# Mutating a helical minibinder against a DUF2188 protein

A phenylalanine on a strand, flanked by loops and a helical stretch, marked the site studied on a DUF2188 domain-containing protein from Pseudomonadaceae. Every structure and binding outcome here was computed, and none was measured.

Target sequence: MTLALKCIVKFDGAGFWTNTVKGKRASCTANDRTAAERLADRLFGEGKATVKQQSSEPGDRDKYIASRWLLTGEALLSGQEQSHA

Starting binder: MSEKEEEKKEFVRFARRTLRHLRSFAARIIRLISSGSSASAIASTAQTFSNYLKMLIRFLENFLKKMKQ

Backbone model:
């Protein structure tokens, strides 16, 4: 089962930072995609999620938003909790 | 304190962080060359710096447009 969560990545001059999603945050000095990938790993498990860049919105740069991402978790499919009687 | 004054303060902090990072990137590249690092390692660092610069330019252009309004 696939779950999709959205995030933004801000650029503060020193690096790229995600907003907080489900209590998790991530960053990268190198680029915005890596920050989003790290957040996806923290939300869904290492290597179990993918990221897809979304369209920018008007005013994003005024708010220091570098990019927007959809995080899709494969861990929920493989880590789905199963109840056994 | 006004909304515009807060925006200016935020930009000054952004600029200070940017200057620090530009100096750090330059020093990093110099150290890689001096240490005899592989062309691949130098190229990777340069690519990271180029990506950072492209993003920085976009934000600076946006700020300059706002200052003209």
């Amino acid at each position: 089962m696939t779950l999709a969560l959205k995030c933004i990545v801000k650029f503060d001059g020193a690096g790229f930072w995600t907003n907080t999603v489900k209590g998790k945050r991530a960053s990268c000095t190198a680029n915005d995609r890596t920050a989003a990938e790290r957040l996806a790993d923290r939300l869904f498990g290492e290597g179990k999620a993918t990221v897809k860049q979304q369209s920018s919105e008007p005013g994003d740069r005024d708010k220091y938003i570098a990019s927007r991402w959809l995080l899709t978790g494969e861990a929920l499919l493989s880590g789905q909790e199963q109840s056994h009687a | 304190m006004s909304e515009k004054e807060e925006e200016k303060k935020e930009f000054v902090r952004f600029a200070r962080r940017t200057l620090r990072h530009l100096r750090s990137f330059a020093a990093r590249i110099i150290r890689l060359i001096s240490s005899g690092s592989s062309a691949s390692a130098i190229a990777s660092t340069a690519q990271t710096f180029s990506n950072y610069l492209k993003m920085l330019i976009r934000f600076l252009e946006n700020f300059l447009k706002k200052m003209k309004q």

The binder met that residue, target Phe11, with Phe14 from its first helix and Tyr52, Met55, Leu56 and Phe59 from its second. The first helix also followed the target loop from Asp12 to Ala14, while the second ran from target Ala30 to Arg61 and Asp62. Each trial mutated the incumbent, meaning the best design so far.

## Trial 1: Glu10Tyr

With Glu10Tyr, the predicted affinity for the target fell sharply. Binder Glu10, on the first helix, had rested against target Tyr64. Another aromatic ring might seem a natural partner for that tyrosine, but the variant could not be placed reliably, leaving no contacts to explain the loss.

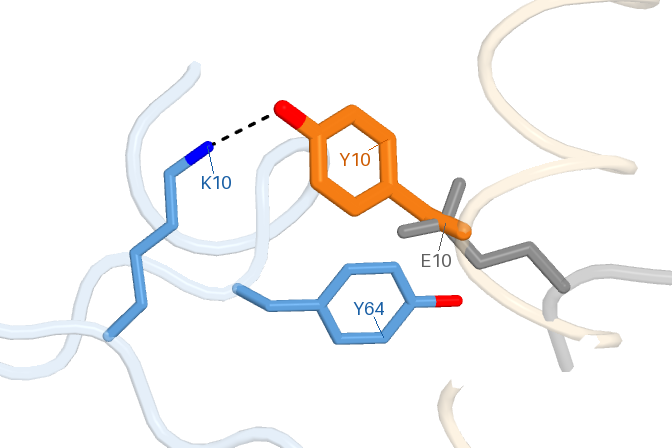
Glu10Tyr, with the old side chain in gray, the new one in orange, and target Lys10 and Tyr64 in blue. In every panel, a dashed line is a polar contact in that particular model; only those that persist from model to model count as bonds in the text.

## Trial 2: Met55Trp + Phe59Tyr

When Met55Trp + Phe59Tyr was introduced, the modelled complex was much weaker. Both original second-helix residues had touched target Phe11 and Ala66, and no dependable arrangement emerged after the change. Extra bulk or a buried hydroxyl may have disturbed this hydrophobic patch, though neither mutation was tested alone.

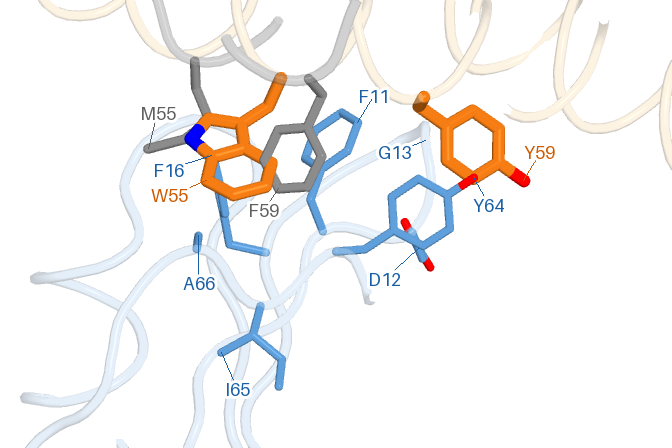
Met55Trp + Phe59Tyr among target Phe11, Phe16, Tyr64 and Ala66.

## Trial 3: Lys66Glu

Introduced into the incumbent, Lys66Glu produced a loss in predicted binding. Binder Lys66, late in the second helix, had lain against target Asp62. The variant's position was uncertain, but replacing a positive charge with a negative one beside an aspartate plausibly turned attraction into repulsion.

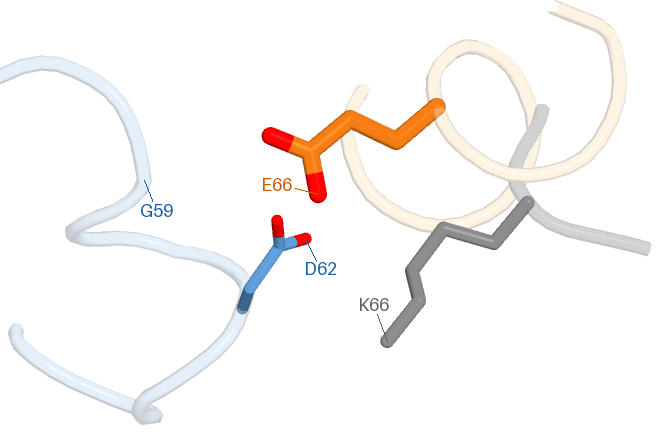
Lys66Glu overlaid on the earlier pose, near target Gly59 and Asp62.

## Trial 4: Phe14Leu

With Phe14Leu in place, computed binding was far weaker than for the incumbent. The binder's ring had spanned target Phe11, Asp12, Gly13 and Tyr64, and the leucine variant found no convincing fit. Leucine is hydrophobic too, so the broad, flat shape of phenylalanine probably mattered.

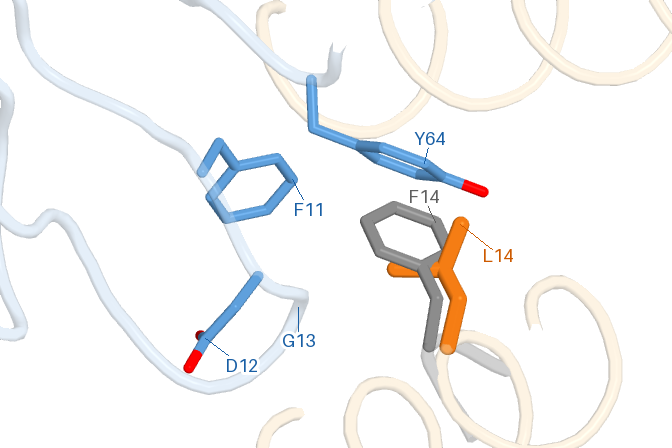
Phe14Leu overlaid on the earlier pose, with target Phe11, Asp12, Gly13 and Tyr64.

## Trial 5: Asn51Leu

With Asn51Leu, the expected affinity fell. Binder Asn51, on the second helix, had hydrogen-bonded to the backbone of target Ala30. A leucine side chain is similar in size but cannot make that bond, a likely reason for the loss, although the new geometry remained unresolved.

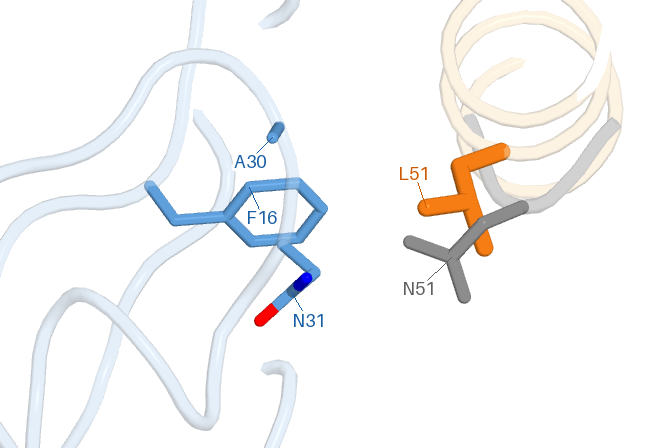
Asn51Leu overlaid on the earlier pose, beside target Phe16, Ala30 and Asn31.

## Trial 6: His21Asn + Lys65Glu

When His21Asn + Lys65Glu was introduced, the predicted complex was much tighter, and both mutations were carried forward. On the binder's first helix, His21 had simply leaned on target Ala14. Asn21 kept that contact and added hydrogen bonds to the backbone of target Gly13 and Ala14. Elsewhere, binder Thr18 reached target Gly13, binder Phe25 reached target Ala30, and binder Tyr52 traded its packing on Gly13 for Ala30.

Binder position 65, on the second helix, had no lasting target contact before or after. This suggested that the small amide, well suited to exposed loop backbone, drove the gain, but no variant isolated it.

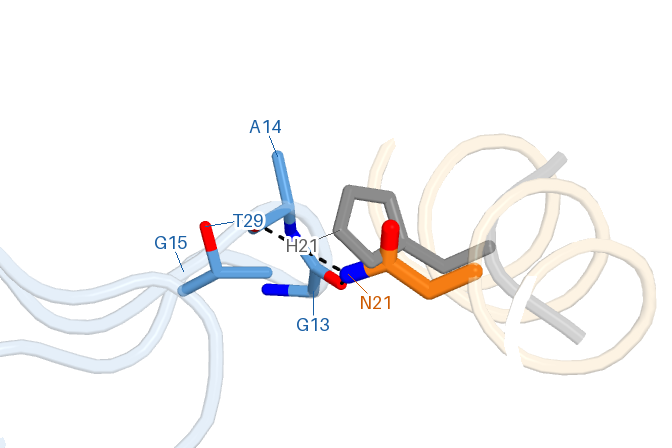
His21Asn beside target Gly13, Ala14, Gly15 and Thr29.

## Trial 7: Phe11Met

Introduced into the new incumbent, Phe11Met produced a loss in modelled binding. This was the binder's own Phe11, on the first helix, and both it and the methionine only grazed target Tyr64. Binder Phe63 even gained a contact with that tyrosine, so the contacts did not explain the result.

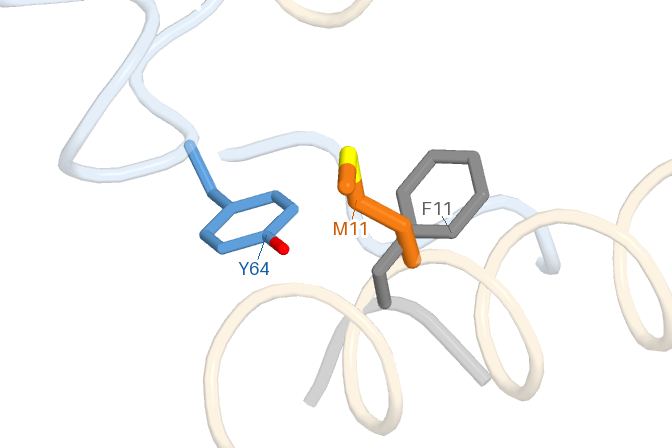
Binder Phe11Met next to target Tyr64.

## Trial 8: Leu56Pro

With Leu56Pro in place, predicted binding was far weaker than for the incumbent. Binder Leu56 had by then only brushed target Phe11, yet the variant had no trustworthy placement. Proline lacks the backbone amide hydrogen that a helix relies on, so it probably distorted the second helix.

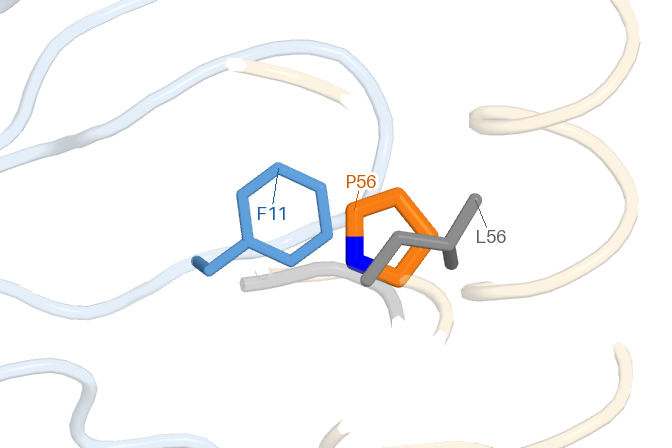
Leu56Pro next to target Phe11.

## Trial 9: Tyr52Leu + Phe59Leu

With Tyr52Leu + Phe59Leu, the computed affinity dropped steeply. Binder Tyr52 had touched target Phe11 and Ala30 and bonded to the Gly13 backbone, while binder Phe59 had met target Phe11, Arg61, Tyr64 and Ala66. No clear binding mode remained. Losing either ring, or the hydrogen bond, could have been responsible.

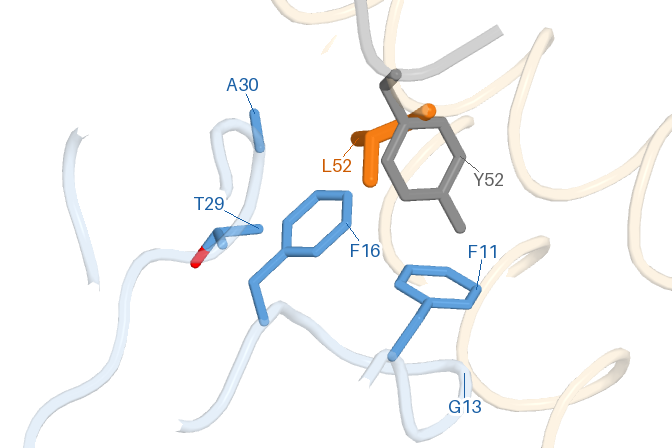
Tyr52Leu among target Phe11, Gly13, Phe16, Thr29 and Ala30.

## Trial 10: Asn21Tyr + Asn62Gln

When Asn21Tyr + Asn62Gln was introduced, the modelled complex was much weaker. Binder Asn21 had bonded to the target loop, and Asn62, on the second helix, had touched target Arg61 and bonded to Asp62. Both replacements were longer and may have overshot these partners, but the structure was too uncertain to tell.

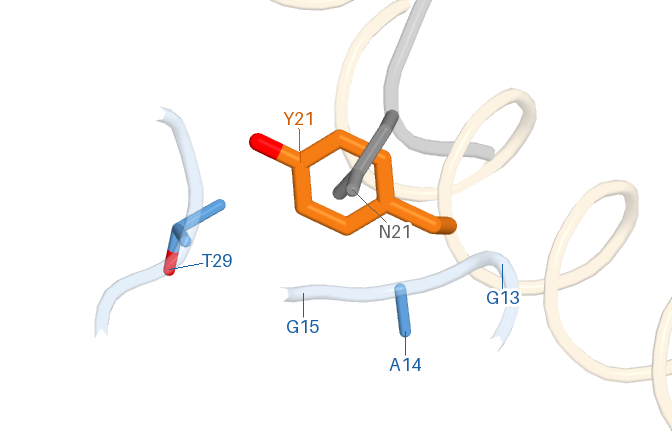
Asn21Tyr beside target Gly13, Ala14, Gly15 and Thr29.

## Trial 11: Tyr52Asp

Introduced into the incumbent, Tyr52Asp produced a large loss in predicted binding. The aspartate scarcely reached target Phe11 and kept none of the tyrosine's other contacts. The binder shifted, its Thr18 left target Gly13, and its Asn21 lost the hydrogen bonds to the loop. A short, charged side chain apparently could not replace a ring against this nonpolar surface, and the effects reached the other helix.

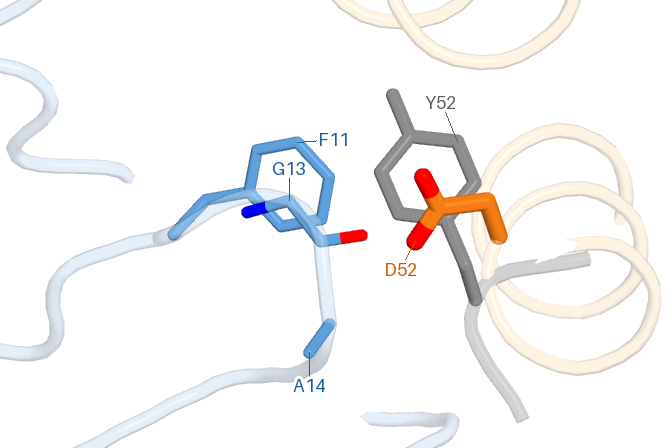
Tyr52Asp with the old binder overlaid on the new pose, near target Phe11, Gly13 and Ala14.

## Trial 12: Glu6Lys + Phe14Leu

With Glu6Lys + Phe14Leu in place, expected binding was far weaker than for the incumbent. Binder Glu6, early in the first helix, had made no persistent target contact, whereas Phe14 still bridged target Phe11 and Tyr64. The variant could not be positioned with confidence, as with Phe14Leu alone.

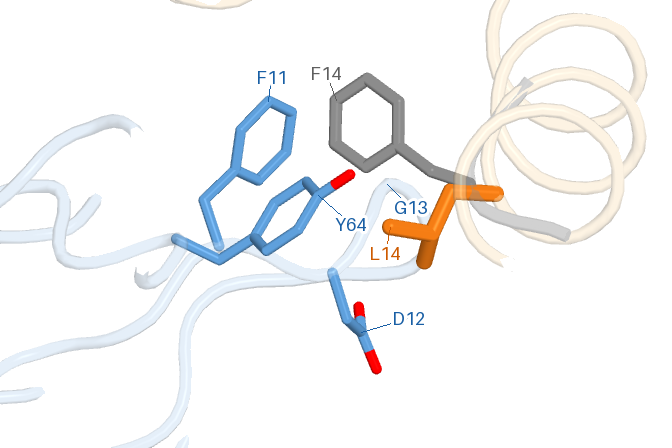
Phe14Leu in the Glu6Lys + Phe14Leu variant, overlaid on the earlier pose by target Phe11, Asp12, Gly13 and Tyr64.

## Trial 13: Glu7Asp + Phe14Leu

With Glu7Asp + Phe14Leu, the predicted affinity again fell sharply. Binder Glu7, also on the first helix, had no regular target partner, and no reliable complex emerged. Since Phe14Leu had been costly by itself, the missing ring was the simplest explanation.

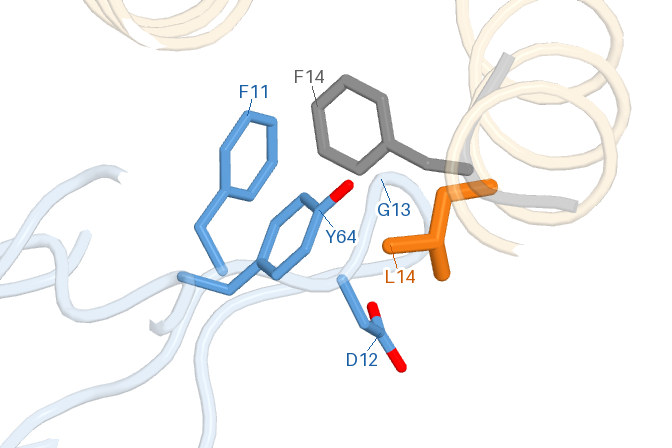
Phe14Leu in the Glu7Asp + Phe14Leu variant, overlaid on the earlier pose by target Phe11, Asp12, Gly13 and Tyr64.

## Trial 14: Arg17His + Asn21Thr

When Arg17His + Asn21Thr was introduced, the computed complex was much weaker. On the first helix, binder His17 kept the arginine's packing along the target loop and its bond to the Asp12 backbone. Binder Thr21 still bonded to target Gly13 but lost hold of Ala14. Binder Thr18 and Phe25 also lost contacts, while Tyr52 and Leu56 regained some. Threonine may have been too short to engage the loop fully, but these mixed changes only partly explained so large a loss.

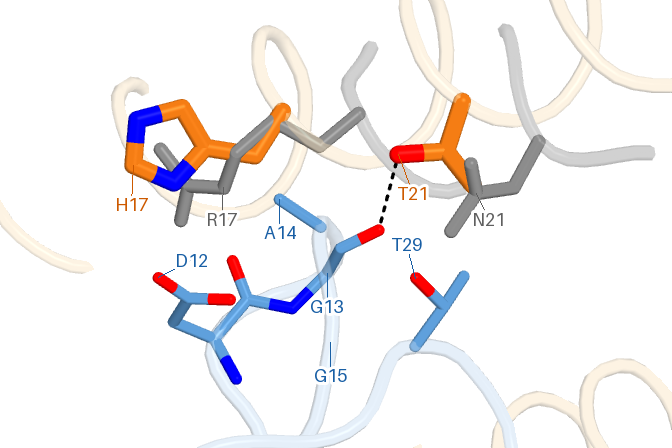
Arg17His + Asn21Thr along target Asp12, Gly13, Ala14 and Gly15.

## Trial 15: Glu10Trp + Asn62Tyr

Introduced into the incumbent, Glu10Trp + Asn62Tyr produced a large loss in modelled binding. Bulky rings replaced the binder's polar contacts with target Tyr64, Arg61 and Asp62, and the variant had no well-defined placement. Crowding at the rim was a possible cause, consistent with Glu10Tyr, though the two mutations could not be separated.

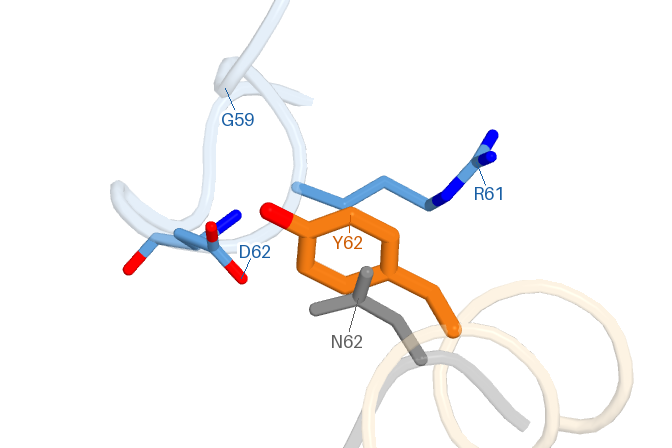
Asn62Tyr overlaid on the earlier pose, near target Gly59, Arg61 and Asp62.

## Trial 16: Tyr52His

With Tyr52His in place, predicted binding was far stronger than for the incumbent, and the mutation was kept. Binder His52 still lay against target Phe11, but touched Ala14 instead of Ala30 and bonded to the backbone of Thr29 instead of Gly13. Binder Thr18 moved from target Gly13 to Phe11, and target Ile65 gained a backbone hydrogen bond from binder Arg58 and packing from Phe59. In exchange, target Ala14 lost its contact with binder Arg17 and its bond to Asn21.

A smaller ring that could still hydrogen-bond seemed to let both helices seat better. Neither leucine nor aspartate had offered that combination.

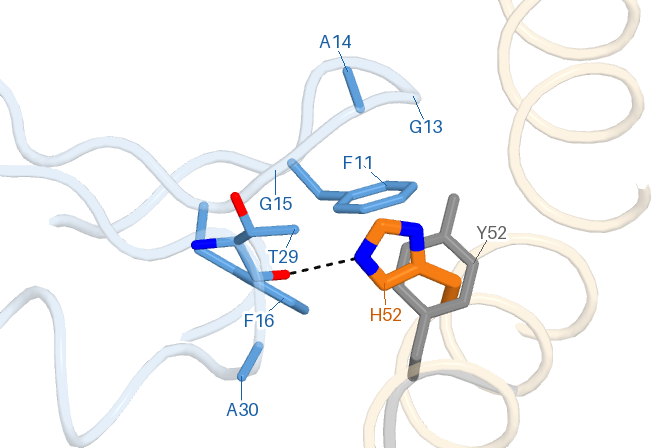
Tyr52His among target Phe11, Gly13, Ala14, Thr29 and Ala30.

## Trial 17: Glu10Met + Phe59Ile

With Glu10Met + Phe59Ile, the computed affinity fell. Binder Met10 did not keep the glutamate's contact with target Tyr64. Binder Ile59 touched only Tyr64, where phenylalanine had also reached target Phe11, Arg61 and Ile65. The smaller, branched residue probably underfilled that space, though either mutation could have contributed.

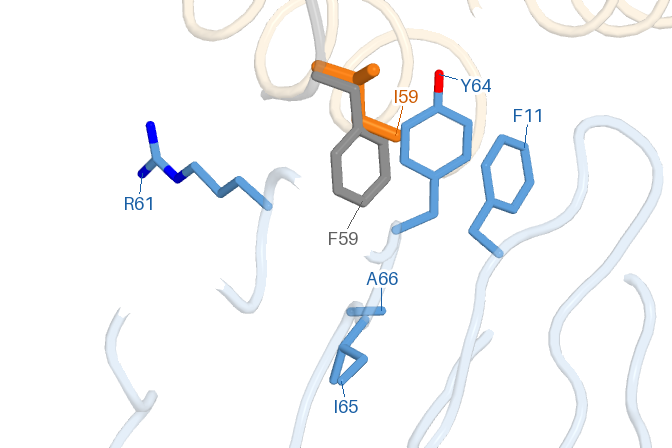
Phe59Ile among target Phe11, Arg61, Tyr64, Ile65 and Ala66.

## The resulting design

The best design carried His21Asn + Tyr52His + Lys65Glu and was predicted, with a confidently modelled interface, to bind far better than the start.

Final binder: MSEKEEEKKEFVRFARRTLRNLRSFAARIIRLISSGSSASAIASTAQTFSNHLKMLIRFLENFLEKMKQ

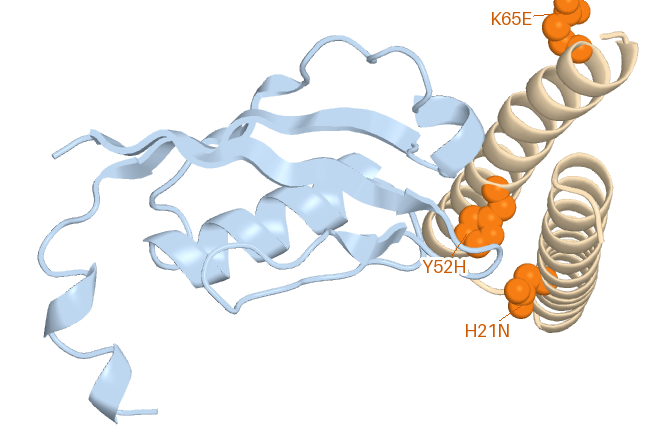
The final complex, with the target in pale blue, the binder in pale orange and the mutated side chains as orange spheres.

## What the target wanted from a binder

The predictions favored a hydrophobic core around target Phe11, built from binder Phe14, Met55 and Phe59, with a compact, hydrogen-bonding histidine at position 52. Around it they favored binder asparagines at 21 and 51 for the target's loop backbone, and Asn62 and a positive Lys66 facing target Asp62, with which the lysine formed a salt bridge in the final model. The evidence was most direct at binder positions 14, 51, 52 and 66, since 21, 55, 59 and 62 were mutated only in pairs.

They disfavored replacing the binder's rings with aliphatic side chains, even at its peripheral Phe11, and adding bulky rings at positions 10, 21, 55 or 62. They also argued against an acid at 52 or 66, and against proline within the second helix.